Engineer: A tryptophan sits among the strands of this site on the target, the (S)-ureidoglycine aminohydrolase cupin domain-containing protein from Paracoccus seriniphilus. The binder is a nanobody, numbered sequentially rather than by an antibody scheme.

The target sequence is: MSLLKKIDLSEAGDPVPSKCAPEKLIAGDPDFLTWAFDDTGDGHIRTGIWEATPGENHSIKGEMFEFCHLLDGVIEVTEEGHDPRIFRKGDSFIMKPGYRGIWKTIETVRKIYVIVG

The starting nanobody is: EVQLVESGGGLVQPGGSLRLSCAASGRTRSIQTFGWFRQAPGKGRELVASIFTYLDLTYYPDSVEGRFTISRDNAKRMVYLQMNSLRAEDTAVYYCAANLDPDGYAPHYYWGQGTQVTVSS

Backbone model:
């Protein structure tokens, strides 16, 4: 069985639609889509593609680490106690364990993510 | 893996109170949100309380606001639902749920088996 996986939407199954948890919602009514490409260790390492329409929500990692690479869209990410930052198509960033902030989707965003923890 | 076990259900008169408990075991440090859901016969599951483990943010729908309170005890790995001023419409199977998805884009949900709450005179 191959241990190499290509992240390719043309080979993915249907996405799973979801909504922002109501306790995390700040503004708007964003719709989420998730293509889960891999799950190693019963949720320990999760890799996929995620899409969100405009909206604003809390983003809190707890003990988890997350890598993001934006495939499209515009977001404003504001870490607690820090100035807002804009990320766009082609940008990559990480949110380390303990991160607390606000995720604002300005233009419908699509990203590759890796979550560890 | 996460396992959830509910207890505390039973028969109660209108206006009464019950406290539901949910014991969590396994990889519980990754849980972002605990929730209580209920399901009456012939209906879908309905969220009645949730708590975000890192900010103590809670949510209640209007149907239970002011009557239900979710709380947790990290040391005991327990989640509770205090239900007061119970009404006949609160009759349902109540489920504890855990969500490991920090922002709702890689859902990883675990459910308990449910505990019956019956409110009748």
């Amino acid at each position: 069985m191959s241990l190499l996986k290509k992240i390719d939407l043309s080979e993915a199954g249907d996405p799973v639609p979801s909504k922002c948890a109501p306790e995390k919602l700040i503004a708007g009514d964003p719709d989420f889509l998730t293509w889960a490409f891999d799950d190693t260790g019963d949720g320990h390492i999760r890799t996929g593609i995620w899409e969100a329409t405009p909206g604003e929500n809390h983003s809190i990692k707890g003990e988890m680490f997350e890598f993001c690479h934006l495939l499209d869209g515009v977001i404003e990410v504001t870490e607690e106690g820090h100035d807002p930052r804009i990320f766009r198509k082609g940008d990559s960033f990480i949110m380390k364990p303990g991160y607390r902030g606000i995720w604002k989707t300005i233009e419908t965003v699509r990203k590759i993510y890796v979550i560890v923890g | 893996e996460v396992q959830l076990v509910e207890s505390g259900g039973g028969l109660v008169q209108p206006g009464g109170s019950l406290r539901l408990s949910c014991a969590a075991s396994g990889r519980t440090r990754s849980i972002q949100t605990f929730g209580w859901f209920r399901q009456a016969p012939g209906k879908g599951r309905e969220l009645v309380a949730s708590i975000f483990t890192y900010l103590d943010l809670t949510y209640y729908p209007d149907s239970v606001e002011g009557r239900f309170t979710i709380s947790r005890d990290n040391a005991k790995r327990m989640v509770y639902l205090q239900m007061n001023s119970l009404r006949a419409e609160d009759t349902a199977v109540y489920y504890c749920a855990a969500n490991l998805d920090p922002d709702g884009y890689a859902p990883h949900y675990y459910w308990g088996q449910g505990t019956q709450v019956t409110v009748s005179s």

Analyst: Every structure here is a prediction, and every binding outcome is inferred from those structures rather than measured. Each trial is compared with the parent sequence, the best design so far.

Engineer: The binder's T33, in CDR1, hydrogen-bonds to target E23. Does T33S give better affinity than the parent sequence has?

Analyst: No, predicted affinity is about equal, so T33 stays. Serine makes no steady contact, while binder Y54 bonds to target R100 and binder D103 pairs with target K24, perhaps compensating.

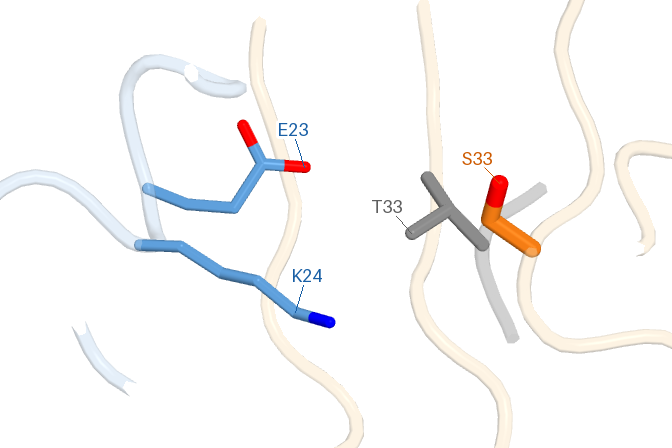
T33S beside target E23 and K24, with the old side chain gray, the new one orange and target residues blue. Dashes in these pictures mark polar contacts in a single prediction; the description keeps to bonds found in a majority of the models.

Engineer: L57, in CDR2, only grazes target E23 and H58. Tell me if L57F compromises binding.

Analyst: No, predicted binding is intact, but no better, so the replacement is dropped. The ring merely brushes E23, apparently adding little useful surface.

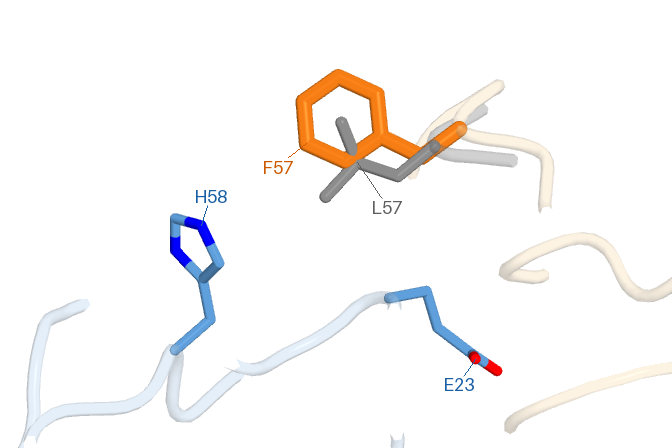
L57F with target E23 and H58.

Engineer: How is the thermodynamic favourability of binding affected by L57M, at that same lightly engaged position?

Analyst: It is predicted to be essentially unaffected, and the parent sequence stands. Flexible methionine settles against target H58, but that contact seems worth little alone.

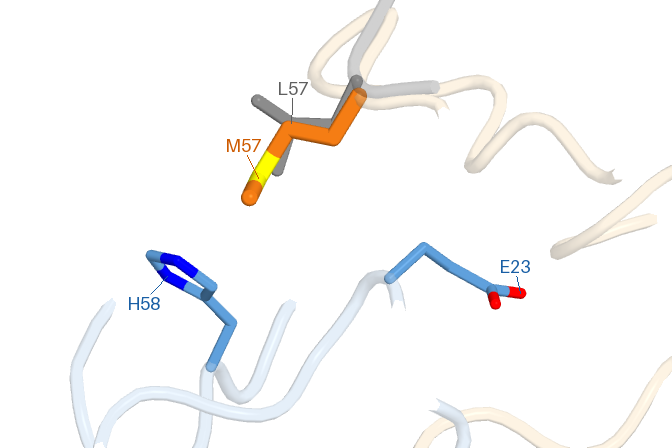
L57M with target E23 and H58.

Engineer: Binder T33 bonds to target E23, while L55 in CDR2 has no steady partner. Does T33R with L55Y give better affinity?

Analyst: No, computed affinity is about equal, and neither is kept. Arginine forms a salt bridge with E23, and tyrosine meets target I60 and R100. Binder F52 and Y54 lose their packing against I60, which may cancel the gains.

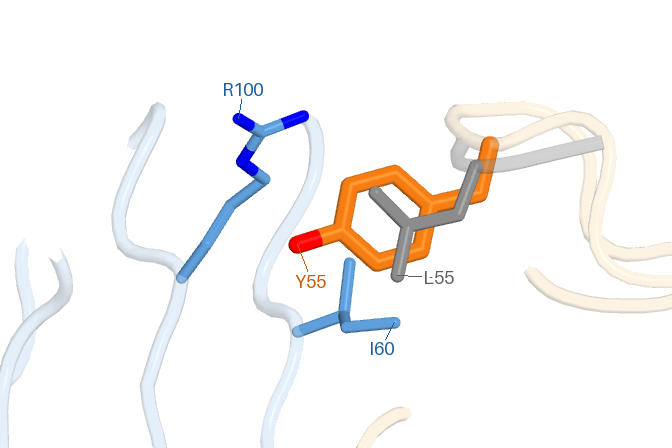
L55Y with target I60 and R100.

Engineer: Y54, in CDR2, rests against target I60 and G62, next to the unengaged L55. Tell me if Y54R with L55F compromises binding.

Analyst: Yes, predicted binding is compromised, so both are rejected. No reliable pose emerges, leaving no contacts to explain the loss or assign it to either replacement.

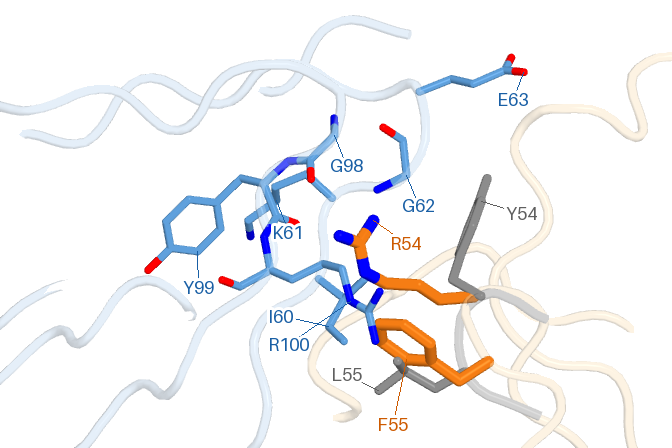
Y54R and L55F laid onto the earlier design's pose, near target I60, G62 and R100.

Engineer: L100, in CDR3, hydrogen-bonds through its backbone to target R46. How does L100R affect the favourability of binding?

Analyst: It goes up greatly in the prediction, and L100R enters the parent sequence. Arginine bonds to the backbone of target G117, the last residue of the chain shown. Binder Q32 also gains a bond to target K24, and packing is added against target H58 and V16. A long hydrogen-bond donor probably suits this polar spot better than leucine does.

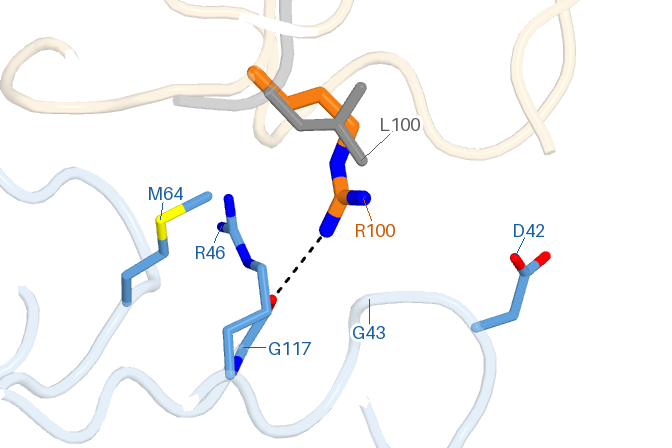
L100R with target D42, R46 and G117.

Engineer: D103, in CDR3, hydrogen-bonds to target S59 and forms a salt bridge with K61, close to the target's like-charged E66. Does D103E give better affinity?

Analyst: No, predicted affinity is far poorer, so aspartate stays. Glutamate keeps those partners and adds target K24 and W50, so its contacts don't explain the drop. Its extra length may displace the loop, since binder P102 loses its backbone bond to K24.

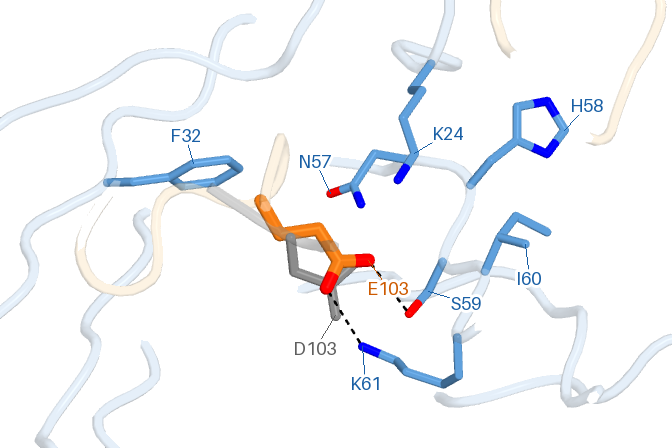
D103E with target K24, S59 and K61.

Engineer: Binder S50 bonds to target E23. Binder P102 lies against target M64 and I115, with a backbone bond to K24. Tell me if S50Y with P102F compromises binding.

Analyst: Yes, severely in the model, and neither is kept. Tyrosine hardly reaches E23, and phenylalanine packs against target K24 and I60 instead of proline's hydrophobic patch. Either ring may be too bulky.

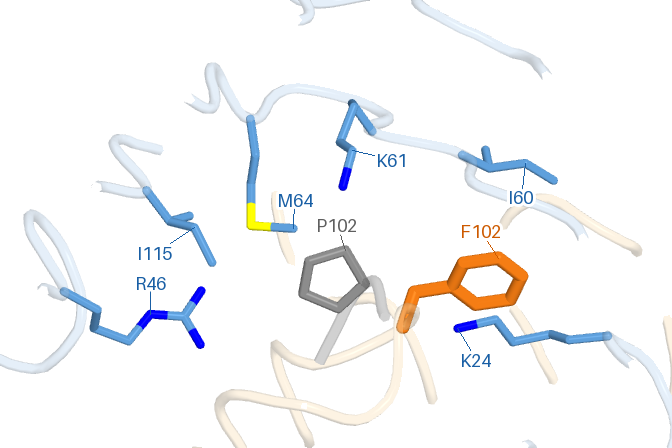
P102F with target K24, I60, M64 and I115.

Engineer: A106, in CDR3, touches target V16 and T34 and bonds to T34 through its backbone. What does A106P do to the favourability of binding?

Analyst: It is predicted to go down, so the parent sequence stands. Proline retains the packing but has no backbone NH to donate, and the bond disappears. Its rigidity may also hinder the loop from adjusting.

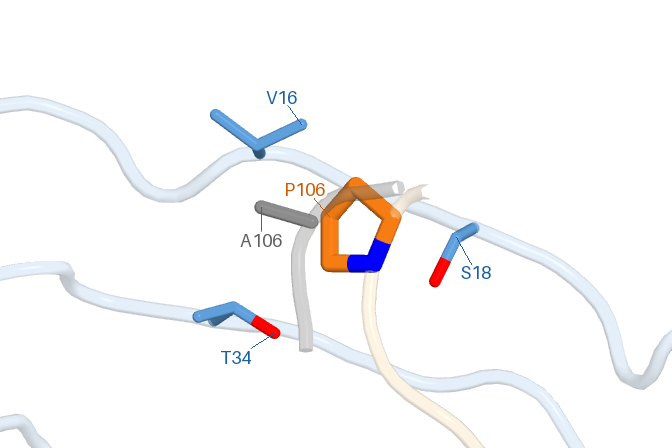
A106P with target V16, S18 and T34.

Engineer: Binder Y105 nestles among target W50, E66, K111, Y113 and I115, hydrogen-bonding to E66 and K111. Does Y105K give better affinity?

Analyst: No, expected affinity is far poorer, and tyrosine stays. Lysine pairs with E66 but brings positive charge close to target K61 and K111. This pocket of mixed charges probably prefers a neutral ring whose hydroxyl can both donate and accept.

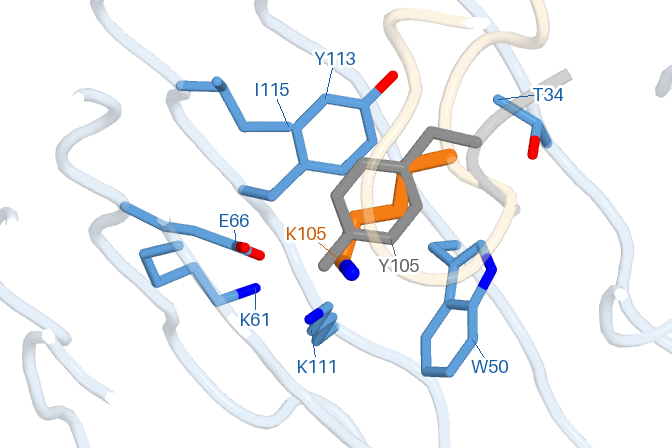
Y105K with target W50, K61, E66 and K111.

Engineer: Binder Y54 covers target I60 and G62, and now has a backbone bond to the target's R100. Tell me if Y54N compromises binding.

Analyst: Yes, predicted binding is badly compromised, and Y54 remains. The pose is too uncertain to read, though small, polar asparagine plausibly cannot replace the ring's packing.

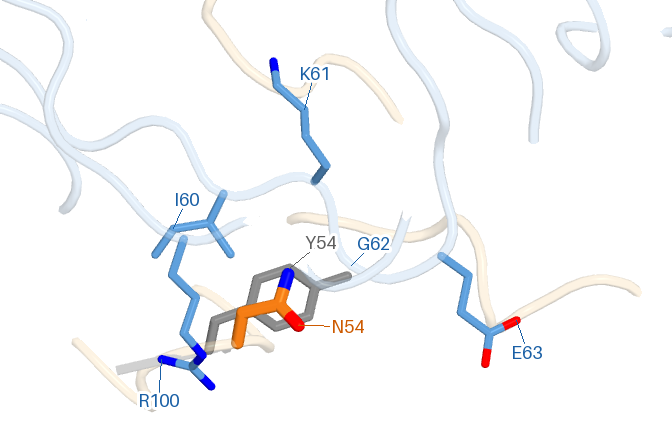
Y54N with target I60, G62 and R100.

Engineer: Binder P102 contacts target K24, M64 and I115, and Y105 fills the pocket beside target W50. How is the favourability of binding affected by P102I with Y105W?

Analyst: It falls sharply in the prediction, so both are discarded. There is no dependable pose. Tryptophan may overfill the pocket, or losing proline may loosen the loop.

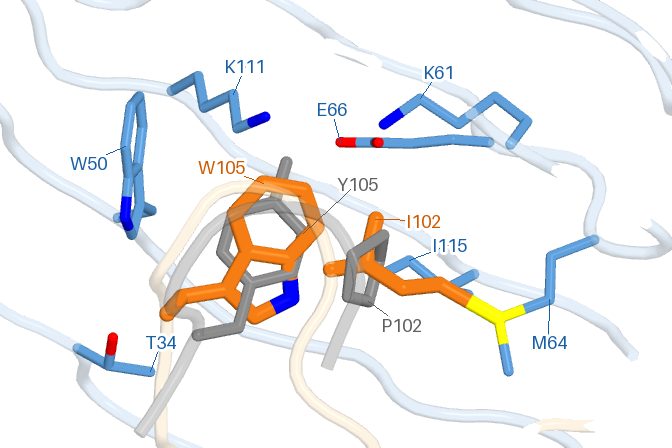
Y105W and P102I with target W50, M64, E66 and I115.

Engineer: Starting from those same contacts, does P102V with Y105R give better affinity?

Analyst: No, modelled affinity is poorer, and neither carries forward. Valine keeps the packing but loses the backbone bond to target K24. Arginine, like lysine, pairs with target E66 while approaching K61 and K111, so repulsion may contribute.

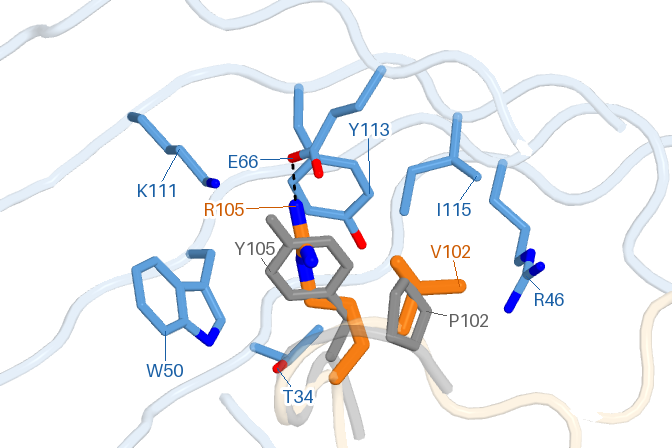
Y105R and P102V with target W50, E66, K111 and I115.

Engineer: Binder L57 now leans on target H58, while binder A106 holds target V16 and T34. Tell me if L57I with A106D compromises binding.

Analyst: It doesn't; it strengthens predicted binding, and both join the parent sequence. Isoleucine still meets H58, and aspartate has no steady partner. The backbones of binder D101 and Y105 gain bonds to target K24 and T34 respectively. CDR3 may sit better, but neither replacement can be credited alone.

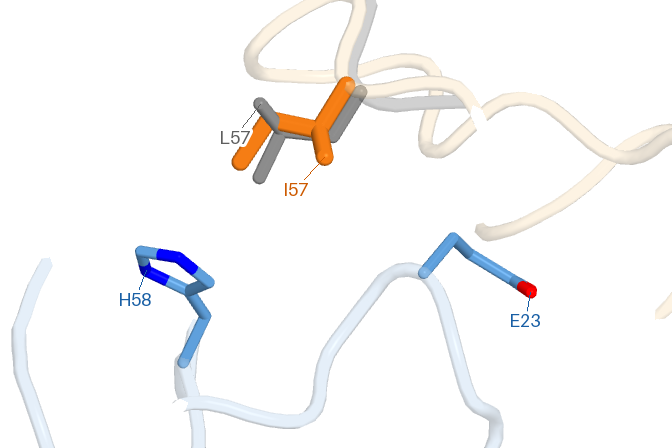
L57I with target E23 and H58.

Engineer: F52, in CDR2, packs against target E23, K24, H58 and I60, and binder D103 holds target S59 and K61. How does F52D with D103E affect the favourability of binding?

Analyst: It is computed to drop steeply, so both are rejected. Aspartate forms a salt bridge with K24 but gives up the ring's other partners, while glutamate retains S59 and K61. D103E is damaging alone in the earlier trial, so F52D's share is unclear.

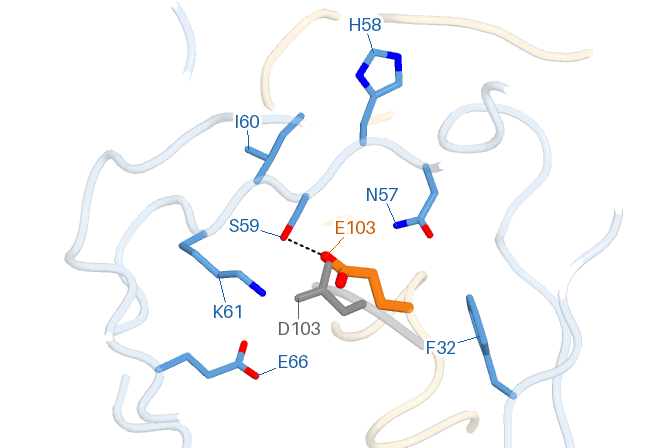
D103E with target S59, K61 and E66.

Engineer: S30, in CDR1, scarcely reaches target M64. Does S30N give better affinity?

Analyst: Yes, predicted affinity is better, and S30N joins the parent sequence. Asparagine bonds to the backbone of target E63 and packs against E63 and M64. Its longer reach probably closes a gap, outweighing a lost bond between binder G104 and target S18.

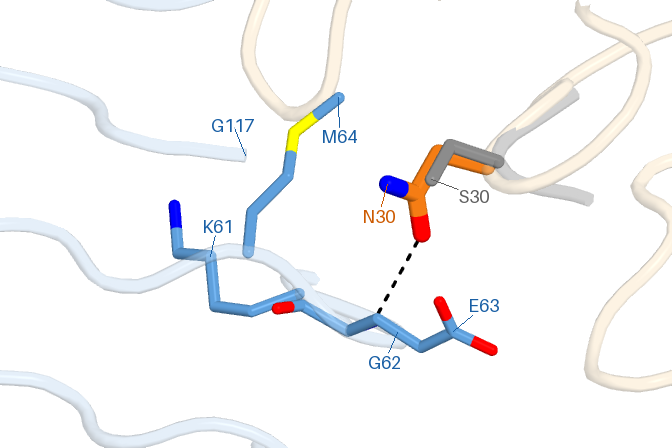
S30N with target E63 and M64.

Engineer: Binder Y54 contacts target I60, G62 and R100, and binder L55 now rests on target H58 and I60. Tell me if Y54F with L55V compromises binding.

Analyst: Yes, predicted binding suffers greatly, and neither is kept. Phenylalanine preserves the packing but loses the backbone bond to target R100, while valine touches that arginine instead of H58 and I60. Either replacement could be shifting CDR2.

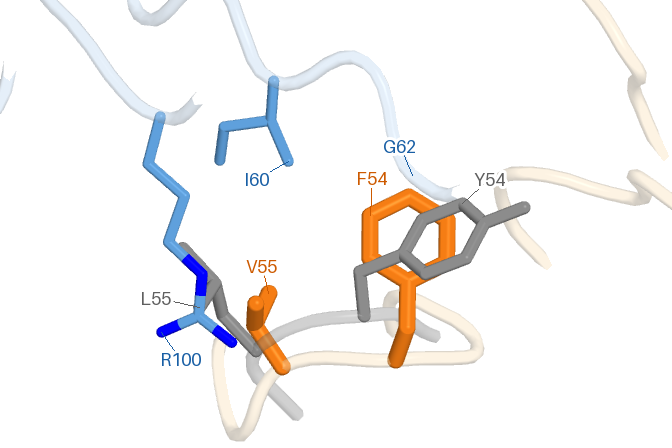
Y54F and L55V with target I60, G62 and R100, the old binder laid onto the new pose.

Engineer: Binder F52 still spans target E23, K24, H58 and I60, and binder D103 grips target S59 and K61. What happens to the favourability of binding with F52W and D103T?

Analyst: It goes far down in the model, so the parent sequence stands. Tryptophan keeps the same partners, but threonine loses both the hydrogen bond and the salt bridge. That suggests the missing carboxylate matters, though this trial doesn't isolate it.

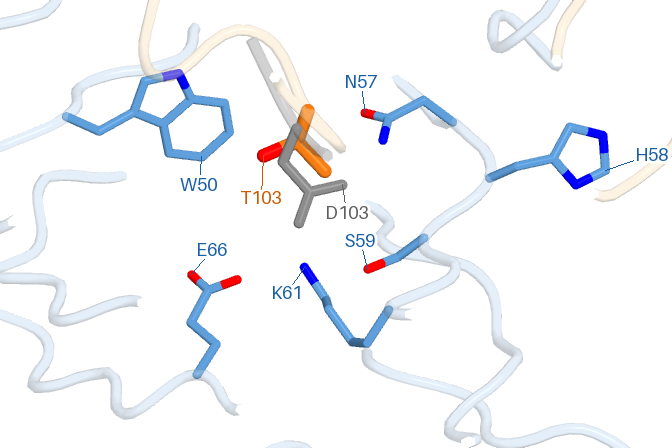
D103T with target W50, S59 and K61.

Engineer: Binder N30 engages target E63 and M64, while binder Q32 bonds to target K24 and the backbone of I60. Does N30L with Q32F give better affinity?

Analyst: No, predicted affinity is poorer, and both amides stay. Leucine only skims E63, and phenylalanine lies against target K61 and M64. Neither side chain can hydrogen-bond, and the new packing apparently fails to compensate.

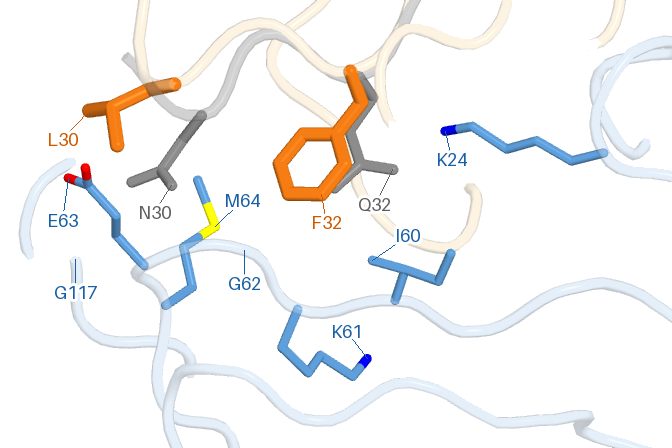
Q32F and N30L with target K24, K61, E63 and M64.

Engineer: Which design is best overall?

Analyst: The one carrying S30N, L57I, L100R and A106D. It is predicted to bind far better than the start, with a confidently modelled interface.

Its sequence is: EVQLVESGGGLVQPGGSLRLSCAASGRTRNIQTFGWFRQAPGKGRELVASIFTYLDITYYPDSVEGRFTISRDNAKRMVYLQMNSLRAEDTAVYYCAANRDPDGYDPHYYWGQGTQVTVSS

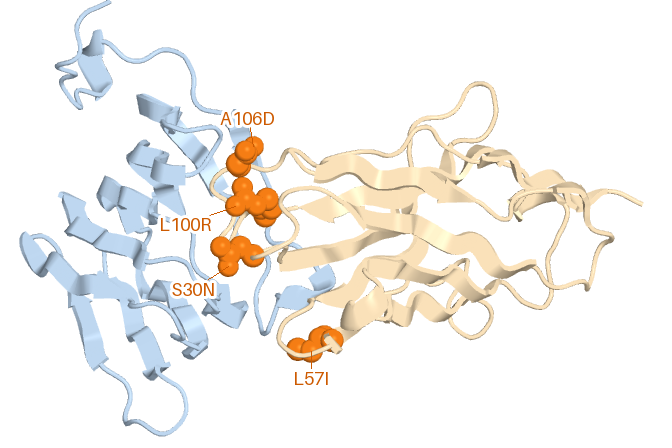
The whole final complex, target pale blue and binder pale orange, with side chains that differ from the start as orange spheres.

Engineer: What does this target want from a binder?

Analyst: In CDR3, the predictions favour arginine at 100, a short acid at 103 for target S59 and K61, and tyrosine at 105 beside target W50. Proline at 102 covers target M64 and I115, though it is only replaced alongside other positions.

In CDR2, they favour keeping aromatic F52 and Y54 and aliphatic L55 around target I60, with the clearest evidence for Y54. Binder position 57 tolerates several hydrophobic side chains, and isoleucine there is favoured together with aspartate at 106. In CDR1, amides at 30 and 32 suit the target's exposed backbone and K24.

The predictions argue against positive charge at binder position 105, a longer acid at 103, asparagine at 54 and proline at 106. Less certainly, they also disfavour bulky rings at 50 and 102 and hydrophobic replacements for the CDR1 amides.